Client: The target is a bacterial GntR family transcriptional regulator.

Target sequence: MKLMQNSGVPIYQQIADSFKTDILAGRYEQGEFLPSIRGLAKDLKISVITTMKAYEQLADEGLITAAQGKGFYVNAQDSEMIKEQHLRKVEESLTDAIAAAEVAGISNDELKGMLEALLEVDK

Starting nanobody sequence: QLQLVESGGGLVQAGGSLRLSCTASGSIDAAGWFRQGPGKEREFVASIMRSRRITDYVDSVKGRFTISRDNAKNTLYLQMNSLKSEDTAVYYCAADAADDTLDLLHWGKGTRVTVSS

Predicted complex (target, then binder):
């Protein structure tokens, strides 16, 4: 996990977002424990308090569950949250393509044609 | 700017008890206690989530210290029982502000605890 001090996004939010992405991508199994709060704080060279705030946000969103004395384990993934994350990733990729097309002088009709051609490659 | 004020420190005999308080000027999220003993670096003592869902303690204080909080009063507590001379330190409250965008912990000035044998 890479933290960016000047990103405009608080460190605790970057931590929460990174774990959320990994959980919804299936990089953690249901019931798998996240790193301990103190262990993660030590590894990232941040305060235990900041790490705890990040984990509390993940728990509030239903992604992890506290087990006192054991830490936090990953919940069963919510299918609606997975769908929402995938939709957002699609939207971001399309936005990036639109920006690149504008720089390249590619018209909207040309871009639509390119997309249609790409969709046919793997059918 | 969030301000934290500790109180409840003092002189106590070994085996005694003290309760530390930390009052914040605004809402706090995760918070905790740290301490610095003579000639030592500051060390983590205990922490607690805003929801109280999880508490954490350094091994040397487990079973003797209890962290708690009253969110309506923006106040954090540390109940210290069965005190040992090794617990002698300046105790600091630290917290993250609920709306903090700077990623800086806020610290109190500390309250001194002296445990005599």
């Amino acid at each position: 996990m890479k933290l960016m001090q000047n990103s405009g996004v608080p460190i605790y939010q970057q931590i929460a977002d990174s774990f959320k992405t990994d959980i919804l991508a299936g990089r953690y199994e249901q019931g798998e424990f996240l790193p301990s709060i103190r262990g993660l704080a030590k590894d990232l060279k941040i305060s235990v308090i900041t790490t705890m705030k990040a984990y509390e946000q993940l728990a509030d969103e239903g992604l992890i569950t506290a087990a006192q004395g054991k830490g936090f384990y990953v919940n069963a993934q919510d299918s609606e949250m997975i769908k929402e994350q995938h939709l957002r990733k699609v939207e971001e990729s399309l936005t990036d393509a639109i920006a690149a097309a504008e720089v390249a002088g590619i018209s909207n009709d040309e871009l639509k044609g390119m997309l249609e051609a790409l969709l046919e490659v793997d059918k | 700017q969030l301000q934290l004020v500790e109180s409840g420190g003092g002189l106590v005999q070994a085996g005694g008890s003290l309760r530390l308080s930390c009052t914040a000027s605004g809402s706090i999220d995760a918070a905790g206690w740290f301490r610095q003993g003579p000639g030592k670096e500051r060390e983590f003592v205990a922490s607690i989530m805003r929801s109280r869902r999880i508490t954490d303690y350094v091994d040397s204080v487990k079973g003797r210290f209890t962290i708690s909080r009253d969110n309506a009063k923006n106040t954090l507590y540390l109940q210290m029982n069965s005190l040992k001379s090794e617990d002698t330190a300046v105790y600091y409250c630290a917290a993250d502000a609920a709306d903090d965008t700077l990623d800086l912990l806020h610290w109190g000035k500390g309250t001194r605890v002296t445990v005599s044998s």

Consultant: Every structure and binding outcome here is predicted, and none is measured.

Client: The first candidate is Ser51Asn + Asp103Tyr in the binder. What happens?

Consultant: Ser51 hydrogen-bonds to target Glu56 through backbone and side chain. Asp103 rests against target Pro10 and Ile11 and hydrogen-bonds to the Ile11 backbone. Predicted binding is greatly reduced, and the binder has no reliable placement. Either substitution could be responsible.

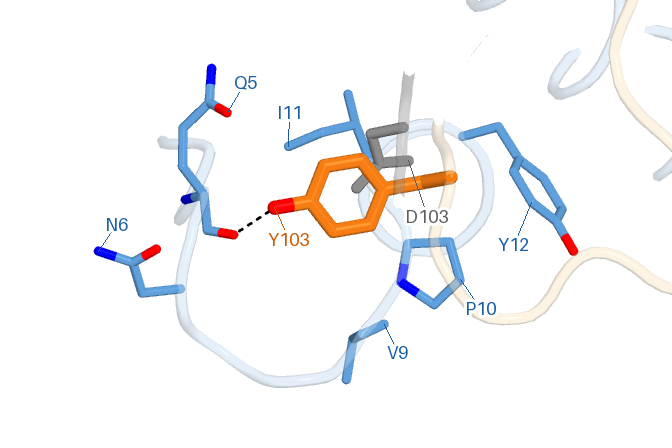
Asp103Tyr, with the old side chain gray, the new one orange and target residues, including Pro10, Ile11 and Tyr12, blue. Only one of the repeated predictions is pictured each time, with dashes for its possible hydrogen bonds; only those that persist from model to model count as bonds in the text.

Client: What about binder Asp56Trp?

Consultant: Asp56 lies against target Arg38 and forms a salt bridge with it. Predicted affinity falls steeply. No credible complex emerges, perhaps because tryptophan removes the charge pairing while adding considerable bulk.

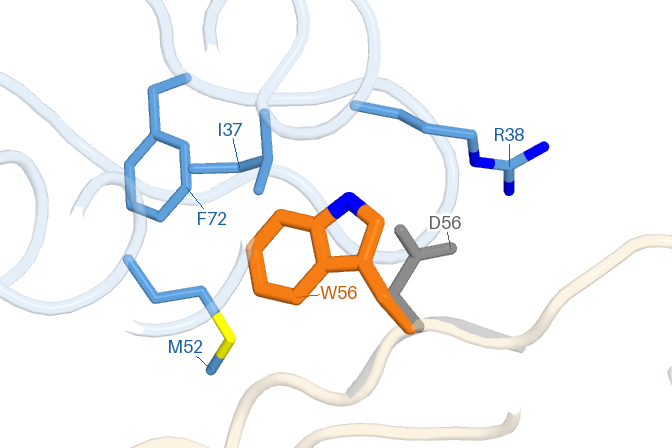
Asp56Trp beside target Ile37, Arg38, Met52 and Phe72.

Client: And Asp56Tyr, at that same salt bridge?

Consultant: This is also a far poorer predicted binder, with no settled position on the target. Tyrosine can hydrogen-bond, but its neutral hydroxyl is probably no substitute for a carboxylate next to arginine.

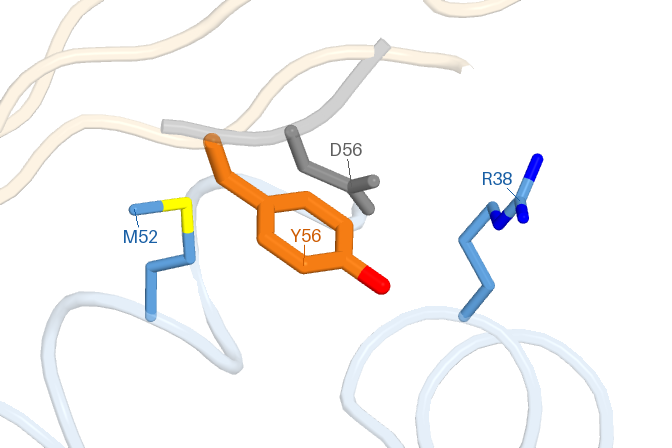
Asp56Tyr with target Arg38 and Met52.

Client: How does Asp56Lys fare?

Consultant: Replacing the partner of target Arg38 again sharply reduces predicted binding and leaves the placement uncertain. Lysine would be expected to repel arginine. All three replacements remove the negative charge, which suggests that the charge matters here.

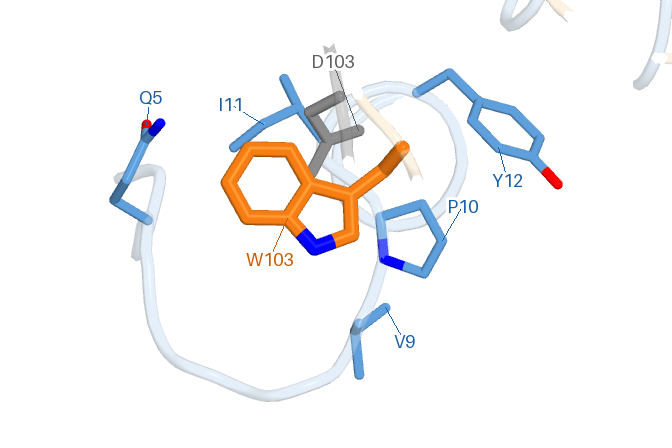
Asp56Lys near target Ile37, Arg38 and Met52.

Client: What does Asp103Trp do on its own?

Consultant: This aspartate is the one against target Pro10 and Ile11. Predicted affinity falls, and the complex is too uncertain to read contacts from. Tryptophan likely cannot reproduce the small carboxylate's hydrogen bond to the target backbone.

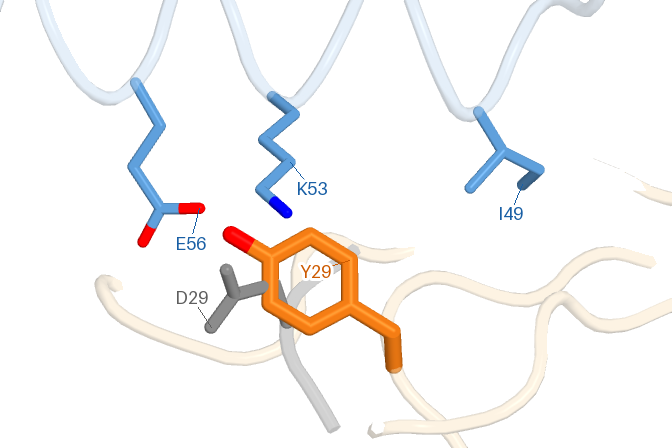
Asp103Trp alongside target Pro10, Ile11 and Tyr12.

Client: Next is Asp29Tyr.

Consultant: Binder Asp29 contacts target Lys53 and pairs with its charge. The candidate is a poorer predicted binder. It has no dependable bound arrangement, so blaming the missing salt bridge is only an inference.

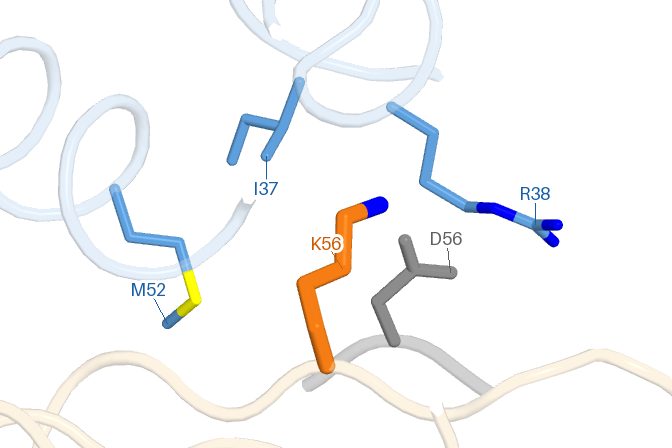
Asp29Tyr with target Ile49, Lys53 and Glu56.

Client: And Gly32Leu?

Consultant: Binder Gly32 only grazes target Ile49. Predicted binding is heavily reduced, with no convincing fit to the target. There may be no room for leucine, either at the interface or within the nanobody's own fold.

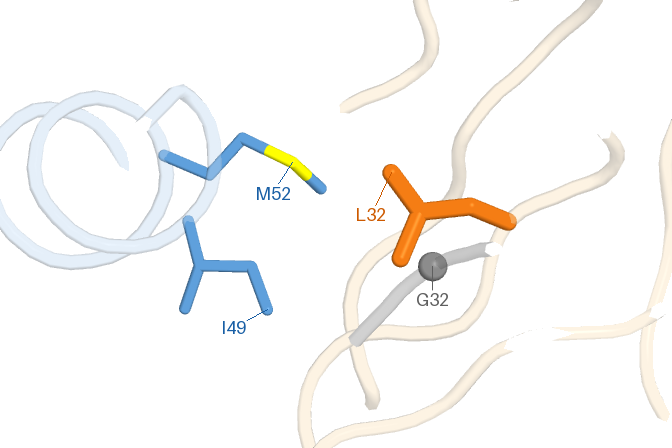
Gly32Leu near target Ile49 and Met52.

Client: What about its neighbour, with Ala31Ile?

Consultant: Ala31 also just brushes target Ile49. Predicted binding is essentially unchanged, so the starting design remains the incumbent. Ile31 lightly touches target Ile49 and Met52. Binder Thr101 gains a backbone hydrogen bond with target Asn6 and contact with Gly8, and binder Leu102 also meets Asn6. However, binder Asp29 and Ala30 lose target Lys53 and Met52, respectively. The gains and losses may cancel.

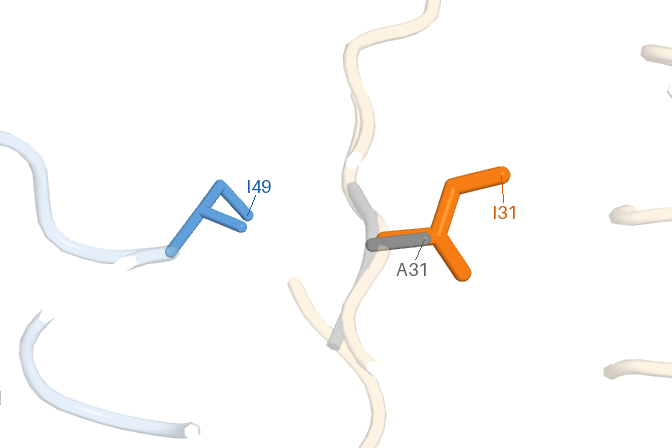
Ala31Ile beside target Ile49.

Client: How does Ile48Tyr compare?

Consultant: Binder Ile48 makes only marginal contact with target Met52. Predicted affinity falls, and no clear binding arrangement appears. So faint a contact does not explain this, though the larger ring might disturb the nanobody's core.

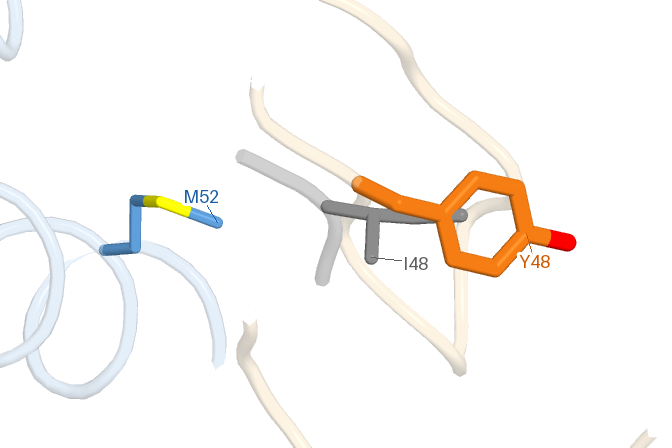
Ile48Tyr with target Met52.

Client: What comes of Ser47Gly + Arg53Lys?

Consultant: Binder Ser47 sits against target Met52, and binder Arg53 forms a salt bridge with target Asp60. Predicted binding is improved, and this becomes the incumbent. Gly47 skims target Ile49 and Met52, while the new lysine has no consistent partner. Binder Arg52 now hydrogen-bonds through its backbone to target Glu56, touches target Ala59 and bonds to that alanine's backbone. The loop may settle more comfortably, but neither substitution can be credited alone.

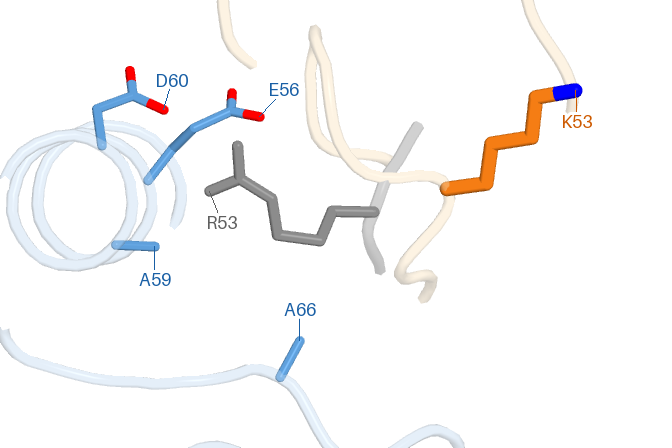
Arg53Lys near target Glu56, Ala59, Asp60 and Ala66.

Client: With both carried forward, what does Leu105Met do?

Consultant: Binder Leu105 leans on target Ile49. Methionine gives a poorer predicted binder. It reaches target Ser47 as well as Ile49, but elsewhere binder Arg52 loses its backbone bond to target Glu56, and binder Asp56 and Asp103 lose their packing against target Arg38 and Pro10. The longer, more flexible side chain may shift how the binder sits.

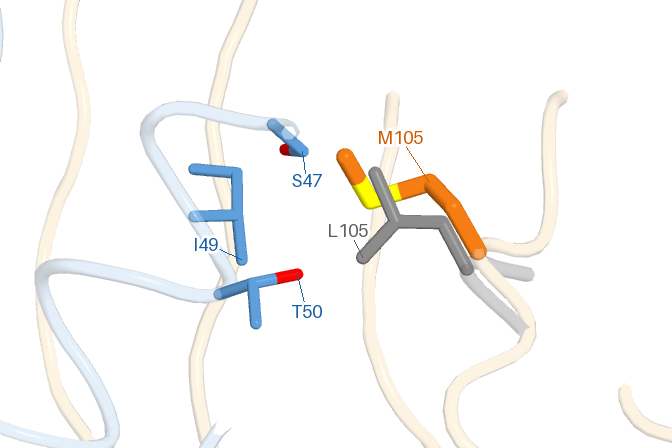
Leu105Met beside target Ser47, Ile49 and Thr50.

Client: And Asp103Glu?

Consultant: In the incumbent, Asp103 still touches target Pro10 and Ile11 and bonds to the Ile11 backbone. Predicted binding is reduced. Glutamate keeps those contacts and adds a hydrogen bond to the target Tyr12 backbone, yet binder Arg52 loses its hold on target Glu56 and Ala59. Accommodating the extra length may cost fit elsewhere.

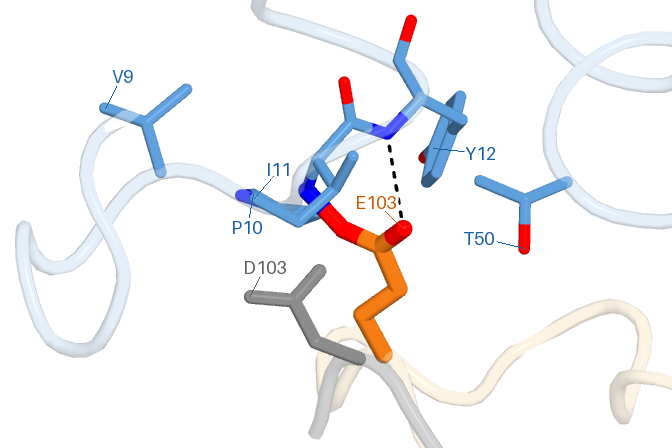
Asp103Glu with target Pro10, Ile11, Tyr12 and Thr50.

Client: What about Arg50Asn?

Consultant: Binder Arg50 uses its backbone to hydrogen-bond with target Glu56. With asparagine, predicted affinity falls. That bond survives, but the backbone bond from binder Arg52 goes, as does packing by binder Asp56 and Asp103 against target Arg38 and Pro10. Arginine may support the loop's shape or complement the nearby acid, though its own contacts do not explain the result.

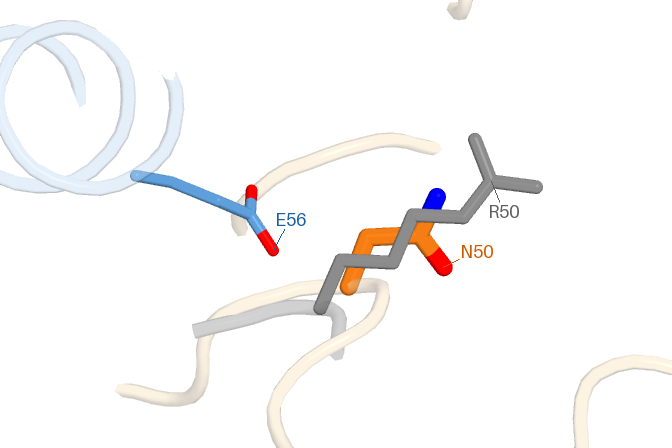
Arg50Asn next to target Glu56.

Client: How does Met49Gly turn out?

Consultant: Binder Met49 nestles against target Met52, Glu56 and Phe72. The candidate is a better predicted binder and takes over as incumbent. Glycine hardly reaches target Met52 and Glu56, but binder Ile54 now presses against both, while binder Arg52 gives up its bonds to target Glu56 and Ala59. Removing methionine probably makes room for Ile54, and those Arg52 bonds appear dispensable.

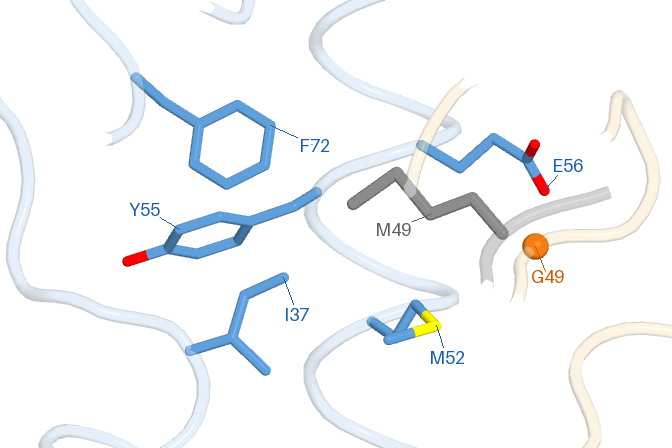
Met49Gly among target Ile37, Met52, Tyr55, Glu56 and Phe72.

Client: On that background, what does Ile54Asn do?

Consultant: Ile54 covers target Met52, Glu56 and Phe72. Predicted binding is reduced. Asparagine keeps the Phe72 contact and hydrogen-bonds to Glu56, but no longer lies against Met52. Binder Asp29 also ceases to sit near the like charge of target Glu56. Even so, this largely hydrophobic patch seems to prefer a nonpolar side chain.

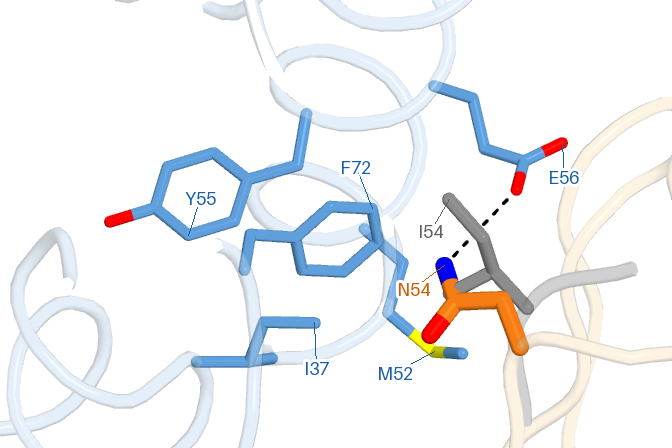
Ile54Asn with target Met52, Tyr55, Glu56 and Phe72.

Client: Next is Asp96Leu.

Consultant: In the incumbent, Asp96 makes only glancing contact with target Ile49 and Lys53. Predicted affinity rises, and the substitution is kept. Leucine fits against both residues, although binder Ile54 loses contact with target Met52. A nonpolar side chain plausibly suits the isoleucine and the hydrocarbon stem of the lysine.

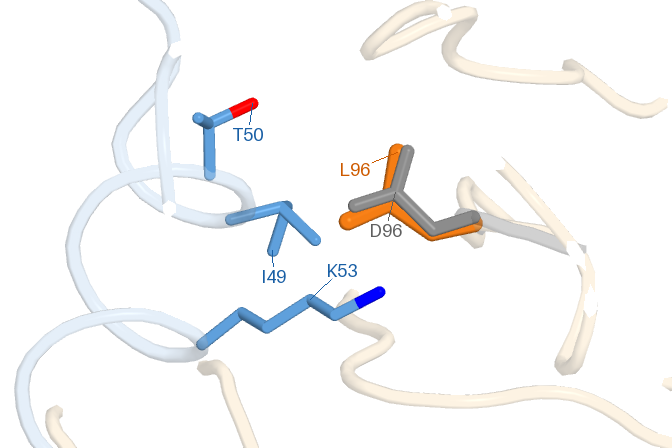
Asp96Leu beside target Ile49, Thr50 and Lys53.

Client: And Arg52Gly?

Consultant: Binder Arg52 now scarcely meets target Glu56. Predicted binding is about the same, so the incumbent keeps its arginine. Glycine makes a similarly faint contact, and binder Ile54 loses its packing against target Tyr55. The arginine side chain appears to contribute little in this setting.

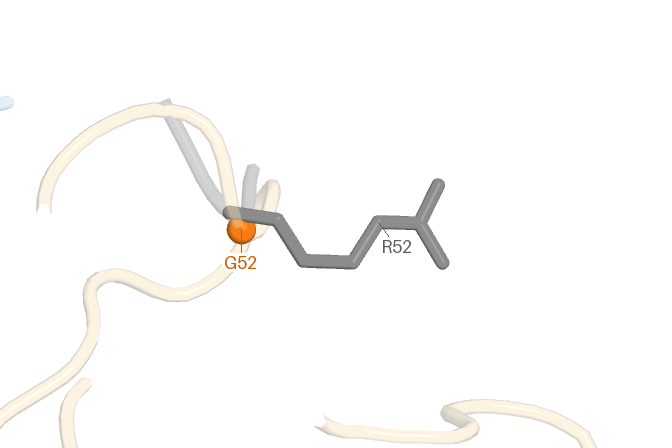
Arg52Gly, with no target residue near enough to be drawn.

Client: What happens with Leu96Glu?

Consultant: Binder Leu96 rests on target Ile49 and Lys53. Glutamate makes a poorer predicted binder. It hydrogen-bonds to target Thr50 and forms a salt bridge with target Lys53, while the binder's own Lys53 pairs with target Asp60. However, position 96 no longer covers target Ile49, and binder Asp56 loses packing against target Arg38. Leucine outperforms both acids here, suggesting that nonpolar contact is worth more than charge pairing, which requires shedding bound water.

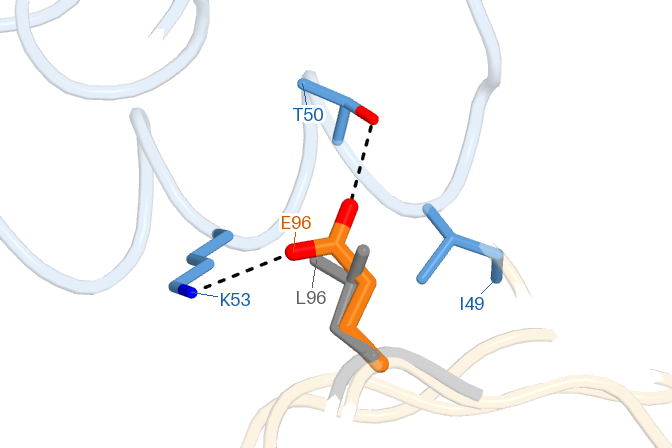
Leu96Glu near target Ile49, Thr50 and Lys53.

Client: Which design is best overall?

Consultant: It is the incumbent carrying Ser47Gly + Met49Gly + Arg53Lys + Asp96Leu. It is a far better predicted binder than the start, with moderate confidence in its modelled interface.

Final sequence: QLQLVESGGGLVQAGGSLRLSCTASGSIDAAGWFRQGPGKEREFVAGIGRSRKITDYVDSVKGRFTISRDNAKNTLYLQMNSLKSEDTAVYYCAALAADDTLDLLHWGKGTRVTVSS

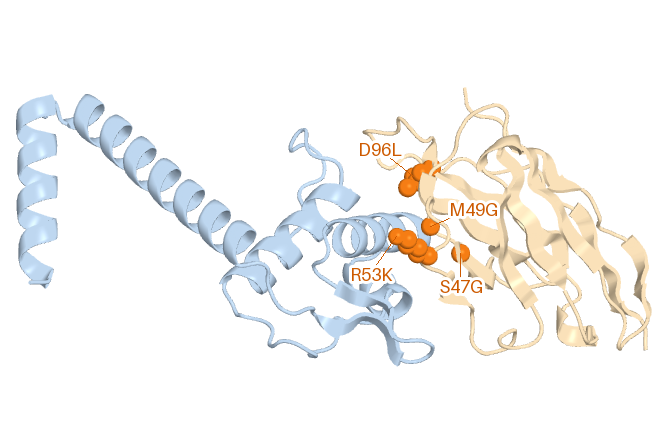
The whole final complex, with the target pale blue, the binder pale orange and side chains that differ from the start as orange spheres.

Client: What does this target want from a binder?

Consultant: The predictions favor nonpolar cover for target Ile49, supplied by binder Phe34, Leu96 and Leu105. Binder Ile54 adds packing against target Tyr55, Glu56 and Phe72, and binder Phe44 against target Arg38 and Val48.

Around that, they favor well-placed acids. Binder Asp56 and Asp59 pair with target Arg38, binder Asp29 pairs with target Lys53, and the short binder Asp103 hydrogen-bonds to the target backbone at Ile11 and Tyr12. Binder Arg50 and Ser51 hold target Glu56 through hydrogen bonds, and glycine is preferred to methionine at binder position 49.

In the binder, the predictions disfavor aromatic or positive replacements for Asp56, larger residues at 103, tyrosine at 29 or 48, leucine at 32, asparagine at 50 or 54, methionine at 105 and an acid at 96. Where the target offers nonpolar surface, they favor covering it over adding a hydrogen bond or salt bridge.